Nanobody design against a four-helix copper-binding protein

Asparagine is the signature residue of this site, recurring turn after turn along a helix flanked by charged side chains. The target is a four-helix bundle copper-binding protein from the Terrabacteria group, possibly one domain of a larger protein, and the binder is a nanobody. Every structure and binding effect here is a computer prediction, presumably reasonable but never measured.

Target sequence: MIESRYQKCIDACNRCAQTCYECMTMCLNEPDVKARKTCINMLMECASICKESAAFMSMDAMHAIDLCRLCAVICEKCAQECMNFKDDHCQNCANECNACANECNAMVR

Starting nanobody: QVQLVESGGGLVQVGGSLRLSCVVSGSDFELYGVGWYRQAPGKRREMVADIFSSGNIIYAGSVKGRFTISRDNAKKTSYLQMNNVKPEDTGVYYCRLSTADNYWGQGTQVTVSS

Structure prediction before any mutation:
């Protein structure tokens, strides 16, 4: 089967959203949680936009591409915040956010 | 078949400079970002820098201001310029094509000596 660019971006967004929720929860349980405020806020924002982007693409919504454009920007910033922390959940989240941002950028083009 | 090949590693003195290259073949290079990662002995692989297809760049805090990532789409190559290197920069440096499928290179060793 030929893999659709839509489907790759949908899968990346769903995976990113799940990873961001997991990372946010794990960050809340870290001893240095106060130092993670910006990261946690970005994770919340990223998870939300990724879930909606996947939904919009699944519905072939009128503004799916507009949402992907914003999703890419948010995922890039979220990846930046996650890179500040060495734990596995933050590093994995940075990887997924990078992949999602690039798939969303490909959709916009 | 997507392949990534790193080069430019070697021995460098503390405070010195080194330039790494990652040549990518078999892909739509310009559609995807390139990431550089490193793994020190006994440690987990960590992201060092990423340059997105948008042109936006992110760096780990530990290398910001010292390392510069760039890309040349015509040559399908990403570069990591390492300046003012420190002992903690020692490790195997990998490049990654940041797609949903995640393609990795084989790595190039960087050793910072005092």
């Amino acid at each position: 089967m030929i893999e659709s660019r839509y489907q790759k971006c949908i899968d990346a967004c769903n995976r990113c959203a799940q990873t961001c929720y997991e990372c946010m929860t794990m960050c809340l349980n870290e001893p240095d949680v106060k130092a993670r405020k910006t990261c946690i806020n970005m994770l919340m924002e990223c998870a939300s936009i990724c879930k909606e982007s996947a939904a919009f693409m699944s519905m072939d919504a009128m503004h799916a591409i507009d949402l992907c454009r914003l999703c890419a920007v948010i995922c890039e910033k979220c990846a930046q915040e996650c890179m500040n922390f060495k734990d596995d959940h933050c590093q994995n989240c940075a990887n997924e956010c990078n992949a999602c941002a690039n798939e969303c950028n490909a959709m916009v083009r | 078949q997507v392949q990534l090949v790193e080069s430019g590693g070697g021995l460098v003195q503390v405070g010195g400079s080194l330039r790494l290259s990652c040549v990518v073949s078999g892909s739509d290079f310009e559609l995807y970002g390139v990431g550089w990662y490193r793994q020190a002995p006994g440690k987990r692989r960590e992201m060092v820098a990423d340059i997105f297809s948008s042109g936006n760049i992110i760096y780990a805090g530990s290398v910001k201001g010292r390392f510069t990532i760039s890309r040349d789409n015509a040559k399908k190559t990403s570069y990591l310029q390492m300046n003012n290197v420190k002992p903690e920069d020692t490790g195997v440096y990998y490049c990654r094509l940041s797609t949903a499928d995640n393609y990795w290179g084989q790595g190039t060793q960087v050793t910072v000596s005092s």

Positions run sequentially along each chain, without an antibody numbering scheme. CDR1, CDR2 and CDR3 are the nanobody's variable loops. Target residues are labelled as such, and all others belong to the binder. Each design makes one change to the current lead, initially the starting nanobody.

1. Problem: Does T99I, in CDR3, make this nanobody a better binder? Solution: No, it is predicted to be a far worse one. T99 only grazes target A99 and E103, and with isoleucine the nanobody has no reliable placement on the target. Both side chains branch near the backbone, but isoleucine is larger and lacks a hydroxyl, which may suit this polar edge poorly. T99 stays.

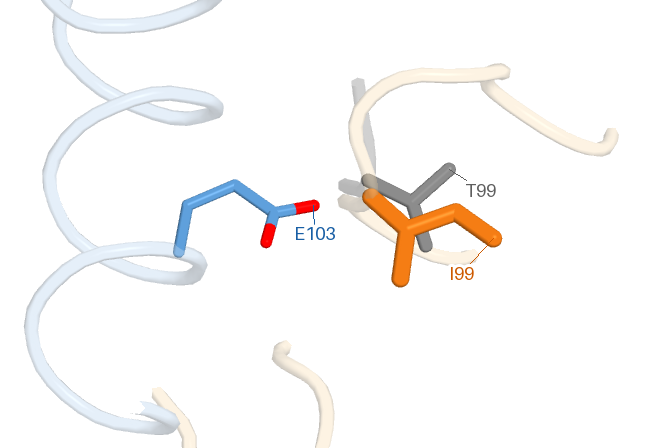
T99I beside target E103, with the old side chain gray, the new one orange and target residues blue. Here and below, any dashes link polar atoms that lie close in one sampled model; the text counts only contacts that most of the models share.

2. Problem: Is binding better after T99R, or not? Solution: Not. It is predicted to be worse. Arginine might seem a natural partner for target E103, yet the light touch of T99 gives way to an uncertain binding arrangement. Together with isoleucine, this suggests a preference for a small polar residue, though the contacts cannot establish why.

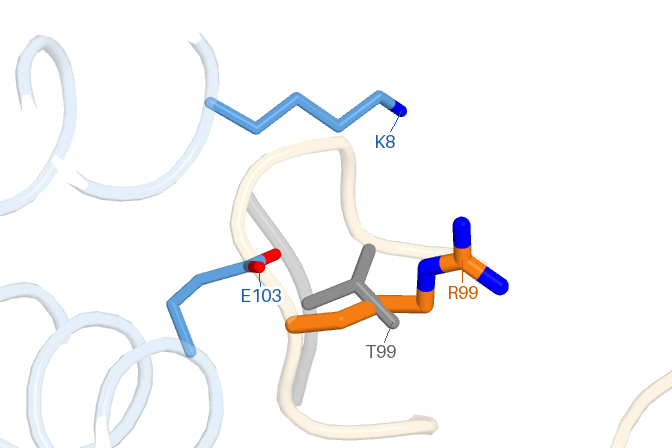
T99R with target K8 and E103.

3. Problem: Does the CDR2 variant F52S outperform the current lead at binding? Solution: No, it is predicted to underperform by a wide margin. The F52 ring rests against target E76, N98 and A101, while the serine variant finds no convincing fit. A small hydroxyl side chain probably leaves that surface uncovered, so F52 remains.

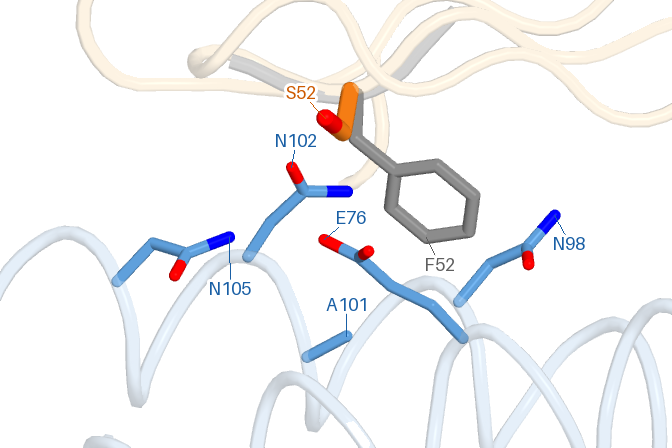
F52S, laid onto the earlier design's pose, with target E76, N98, A101, N102 and N105.

4. Problem: Does D101A, in CDR3, improve the binder? Solution: No, the prediction is much worse. D101 forms a salt bridge, a pairing of opposite charges, with target K8. Alanine cannot do this, and the modelled complex becomes uncertain. The charge pair likely helps hold CDR3 in place, and D101 is kept.

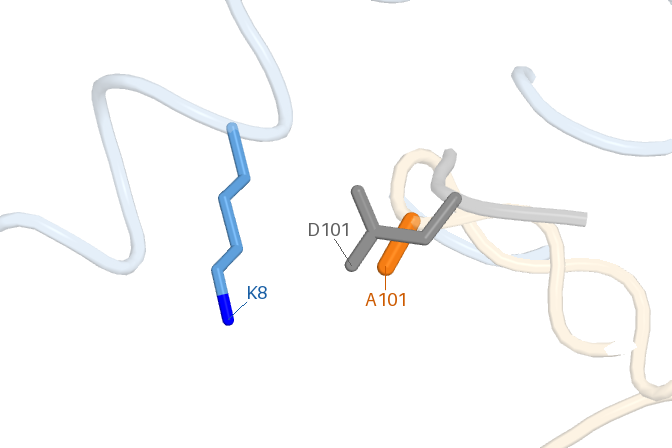
D101A with target K8.

5. Problem: Is binding better after L31N, in CDR1, or not? Solution: Not better; it is expected to be worse. L31 merely brushes target N102, A106 and R109, yet with asparagine no dependable binding position emerges. Such faint contacts do not explain the loss. Perhaps a hydrophobic side chain here supports the shape of the loop.

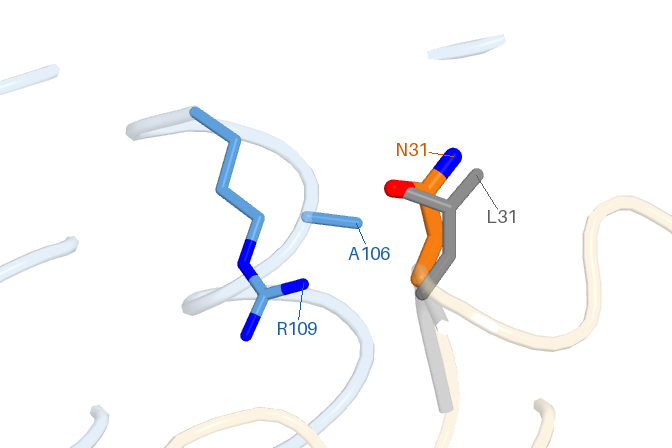
L31N with target A106 and R109.

6. Problem: Does the CDR2 variant S53D outperform the current lead? Solution: No, it falls far behind in predicted binding. S53 hydrogen-bonds through its backbone to target N102 and R109, whereas the aspartate variant cannot be placed with confidence. Even with an arginine nearby, a negative charge may be costly to bury against the helix. S53 stays.

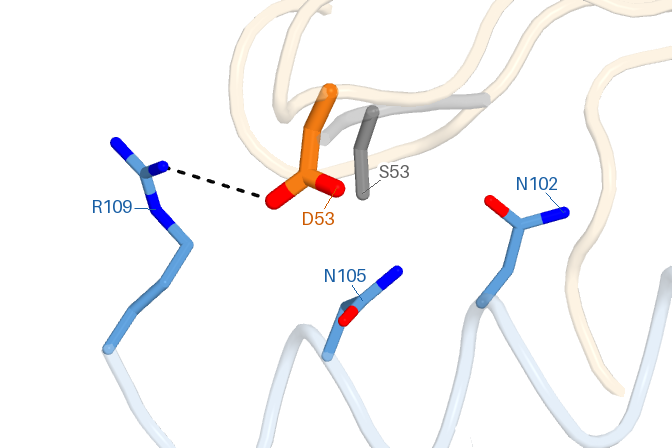
S53D with target N102, N105 and R109.

7. Problem: Does R96N, in CDR3, make a better binder? Solution: No, a far worse one in the prediction. R96 lies against target N95 and hydrogen-bonds to its backbone. The asparagine variant has no well-defined position on the target. Asparagine can also donate hydrogen bonds, but it probably lacks the reach to replace arginine.

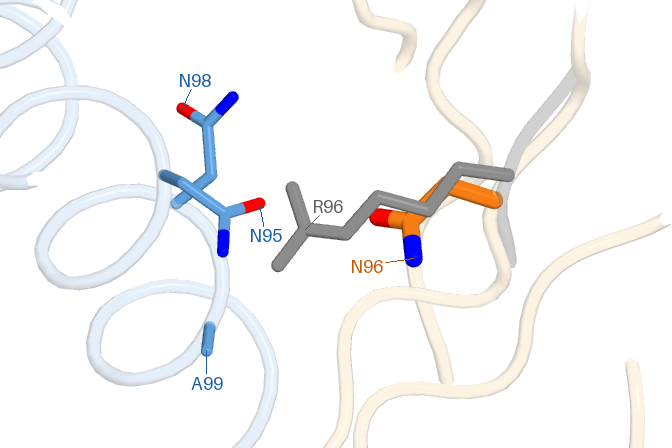
R96N with target N95, N98 and A99.

8. Problem: Is binding better after F52N, or not? Solution: Not. It is computed to be far worse. The ring that covers target E76, N98 and A101 is removed, and the docking is again unreliable. As with serine, polarity seems a poor substitute for a broad nonpolar face, even among polar neighbours. The starting nanobody is still the current lead.

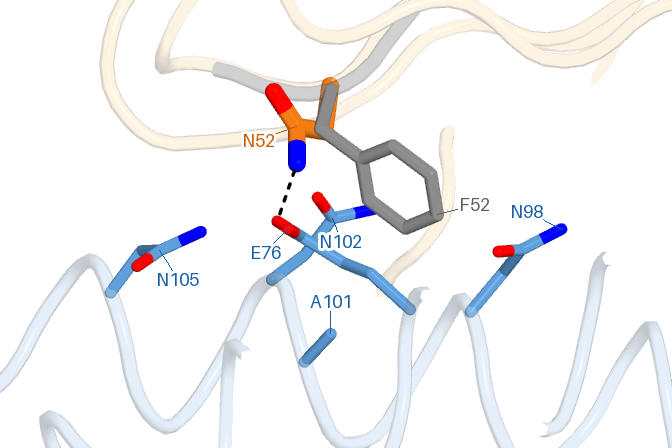
F52N with target E76, N98, A101, N102 and N105.

9. Problem: Does the CDR2 variant D50S outperform the current lead at binding? Solution: Yes, it is predicted to outperform. D50 both presses against target N98 and hydrogen-bonds to it, while serine keeps just the bond. Elsewhere, binder S98 gains a hydrogen bond to target N98, and binder Y32 settles against target A106. A plausible reason for the gain is that the interface no longer has to bury an acid beside a neutral amide. D50S becomes the current lead.

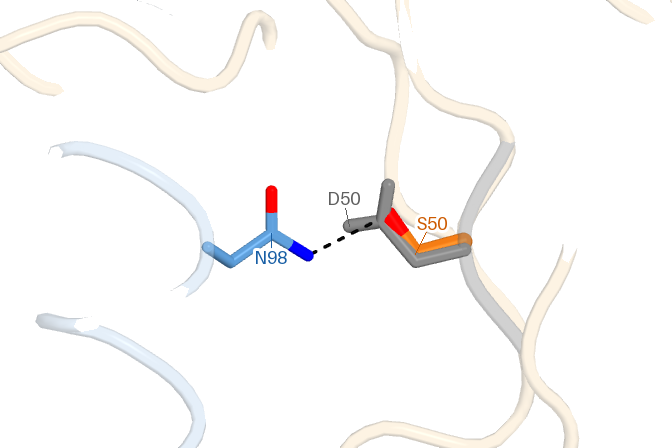
D50S with target N98.

10. Problem: Does Y59P, in CDR2, make this a better binder? Solution: No, it is predicted to make a worse one. The backbone of Y59 hydrogen-bonds to target Q80, whereas proline only skims target M83. Binder S98 also loses its bond to target N98. Proline has no backbone NH and restricts the chain's shape, and either could account for the missing bond to target Q80. Y59 stays.

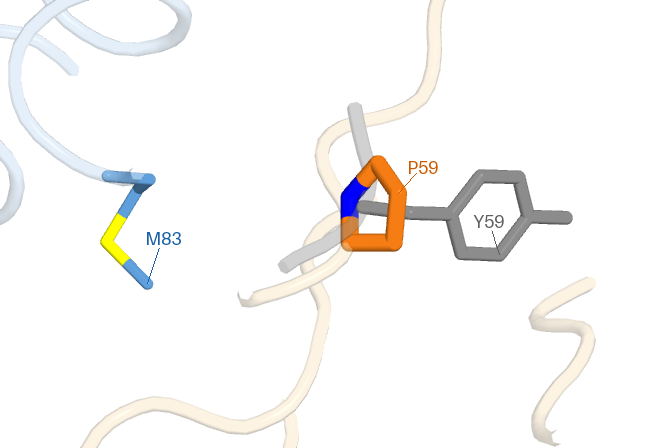
Y59P with target M83.

11. Problem: Is binding better after L31I, or not? Solution: Not better; it is about unchanged in the prediction. In the current lead, L31 leans on target R109, while isoleucine makes only glancing contact with target N102, A106 and R109. Neighbouring binder Y32 trades its packing on target A106 for a hydrogen bond to target K8. These shifts may offset each other, and leucine is retained.

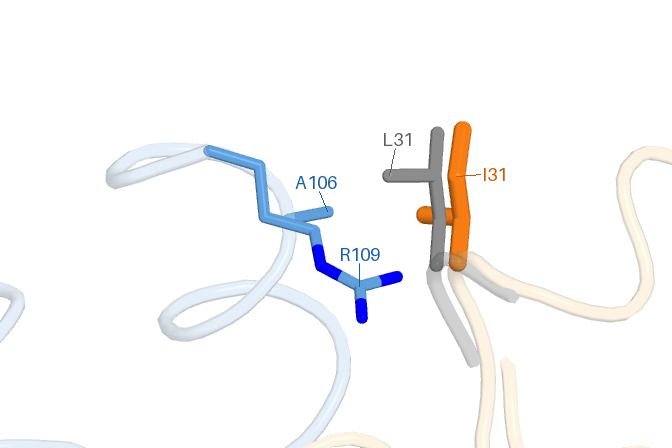
L31I with target A106 and R109.

12. Problem: Does the L31W variant outperform the current lead? Solution: No, they are predicted to bind about alike. Tryptophan lies against target R109 just as leucine does, and its larger ring finds no new partner. The position appears to have room for bulk without rewarding it, so the change is not adopted.

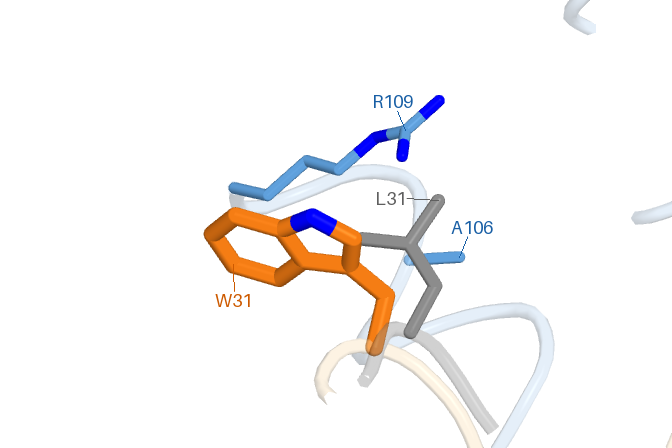
L31W with target A106 and R109.

13. Problem: Does S53N make this nanobody a better binder? Solution: Yes, a far better one by prediction. In the current lead, S53 has only slight contact with target N102 and N105. Asparagine nestles against both and hydrogen-bonds to target N105 and the backbone of target N102, while its own backbone bonds to target N102 and R109. In CDR3, binder S98 gains a bond to target N102, and binder T99 packs on that residue and bonds to target E103. Binder Y32 loses its packing on target A106, and binder G33 its backbone bond to target N102. Asparagine is aspartate's size but neutral, and it can donate hydrogen bonds as well as accept them, which may explain their opposite outcomes. The current lead now carries D50S+S53N.

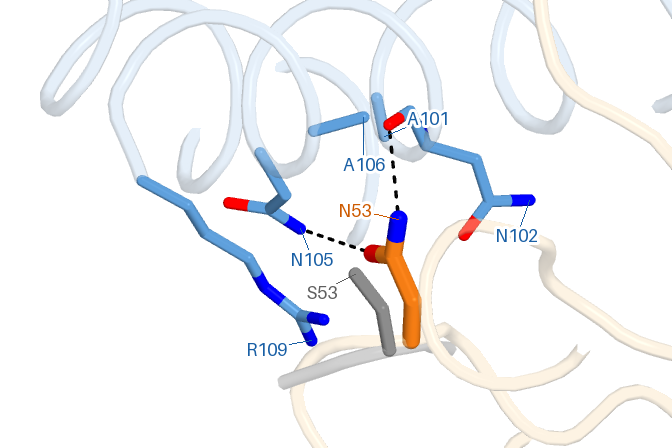
S53N with target A101, N102, N105, A106 and R109.

14. Problem: Is binding better after L31F, or not? Solution: Not better; predicted binding is much the same. Phenylalanine takes over leucine's contact with target R109 and adds nothing else. With isoleucine and tryptophan also tolerated but asparagine disfavored, hydrophobic character seems to matter more here than shape. L31 stays.

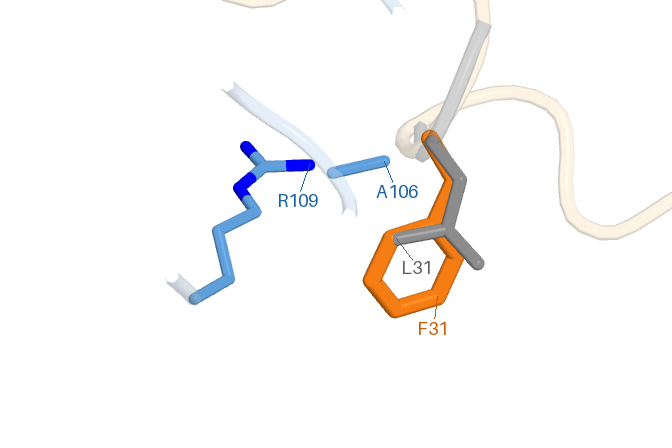
L31F with target A106 and R109.

15. Problem: Does the F52M variant outperform the current lead at binding? Solution: No, it is expected to underperform badly. Methionine keeps the packing on target E76 and N98 but loses target A101. Binder S98 and T99 also give up their bonds and packing, respectively, with target N102. In exchange, binder G33 recovers its backbone bond to target N102 and binder N56 packs on target E76. Hydrophobicity alone appears insufficient: the flat, rigid ring may also help seat the surrounding loops. F52 is kept.

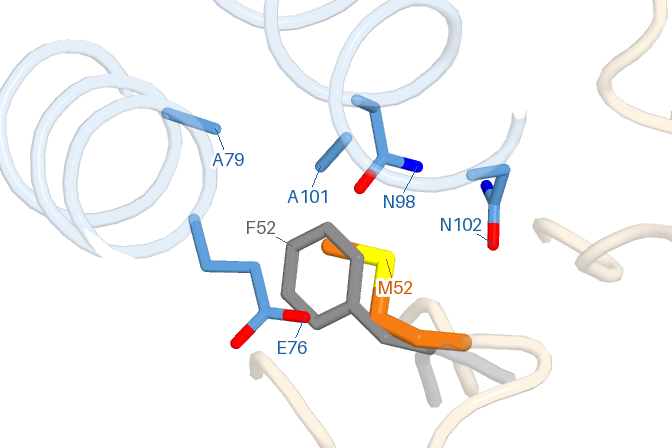
F52M with target E76, A79, N98, A101 and N102.

16. Problem: Does S98H, in CDR3, improve the binder? Solution: No, it worsens the predicted binding. Binder S98 hydrogen-bonds to target N98 and N102 and sits against target A99, whereas histidine bonds and packs only with target N98. Binder R96 loses its bond to the backbone of target N95, and binder T99 loses its packing on target N102 and bond to target E103. Although binder G33 regains its bond to target N102, the larger side chain seems to unseat CDR3.

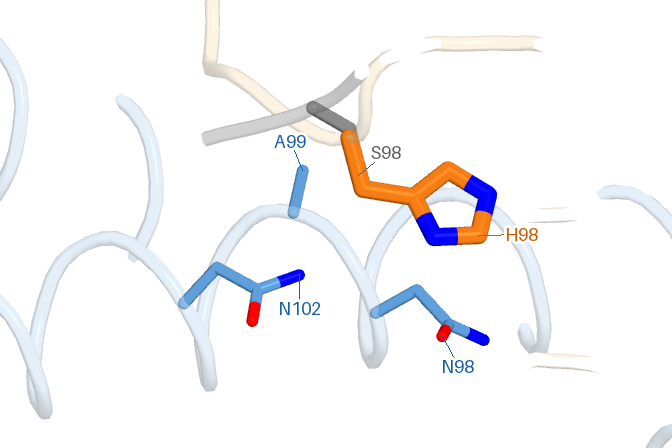
S98H with target N98, A99 and N102.

17. Problem: Is binding better after S98I, or not? Solution: Not. It is modelled as worse. Isoleucine packs against target N98 and A99 but makes none of serine's hydrogen bonds. Binder G33 again bonds to target N102, but the bond from binder M47's backbone to target Q91 disappears, as do the bond from binder R96 to target N95's backbone and the packing of binder T99 on target N102. Both replacements suggest a tight space suited to a small hydroxyl, and S98 remains.

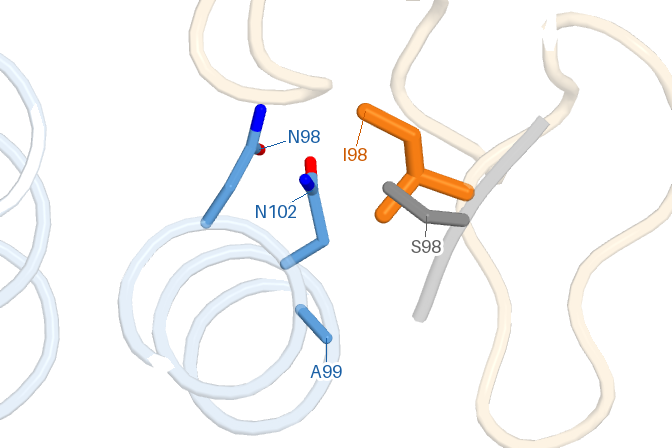
S98I with target N98, A99 and N102.

18. Problem: Does F52N, now added to D50S+S53N, outperform the current lead? Solution: No, its predicted binding is far worse. Without the ring against target E76, N98 and A101, the complex once more has no trustworthy arrangement. The improvements at nearby positions apparently cannot make up for losing phenylalanine.

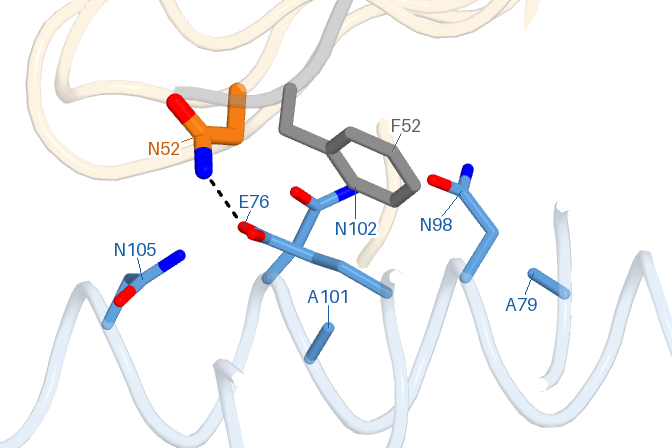
F52N with target E76, A79, N98, A101, N102 and N105.

19. Problem: Does S50L make this a better binder? Solution: No, it is predicted to be about the same. Leucine replaces serine's hydrogen bond to target N98 with packing. Binder R96 shifts its bond from the backbone of target N95 to the side chain, and binder Y37 stops packing on that residue. Since leucine does as well as serine, the earlier gain probably owes more to removing aspartate's charge than to serine's size or hydroxyl. S50 is retained.

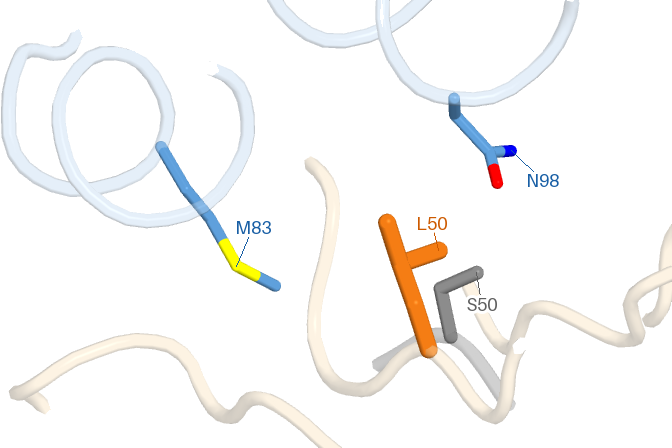
S50L with target M83 and N98.

The best design overall is D50S+S53N, which has a confidently modelled interface and is predicted to bind far better than the starting nanobody.

Final nanobody: QVQLVESGGGLVQVGGSLRLSCVVSGSDFELYGVGWYRQAPGKRREMVASIFNSGNIIYAGSVKGRFTISRDNAKKTSYLQMNNVKPEDTGVYYCRLSTADNYWGQGTQVTVSS

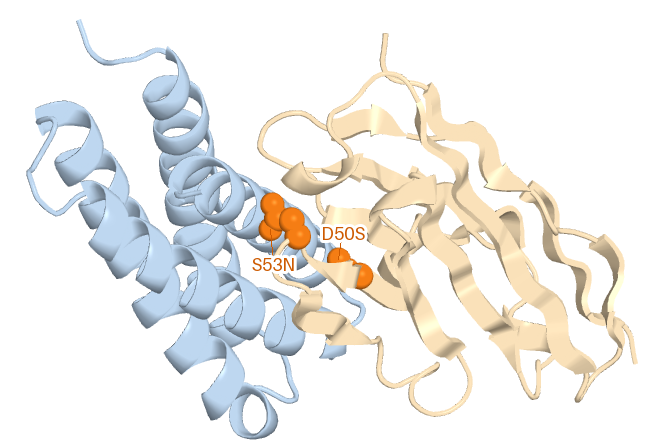
The final complex, with the target pale blue, the binder pale orange and the side chains that differ from the start as orange spheres.

What the predictions favor for this target is a close, largely neutral fit along target N95, N98, N102 and N105. That means asparagine at binder position 53 to bond with target N102 and N105, serine at 98 to bridge target N98 and N102, and an uncharged residue such as serine or leucine at 50. Phenylalanine at 52 covers target E76, N98 and A101. Elsewhere in CDR3, they favor a long arginine at 96 against target N95, a small polar threonine at 99 beside target E103, and aspartate at 101 opposite target K8. Position 31 accepts varied hydrophobic residues near target R109, and position 59 appears to need a backbone able to bond with target Q80.

Other modelled contacts go untested by these changes. They include salt bridges from framework R44 and E46 to target D88 and K86, packing of binder M47 and I58 around target M83, and hydrogen bonds from binder S54 and N56 to target E76.

The predictions disfavor aspartate at binder positions 50 and 53, smaller or more flexible substitutes for F52, bulkier residues at 98 and 99, asparagine at 31 or 96, proline at 59, and loss of the acid at 101.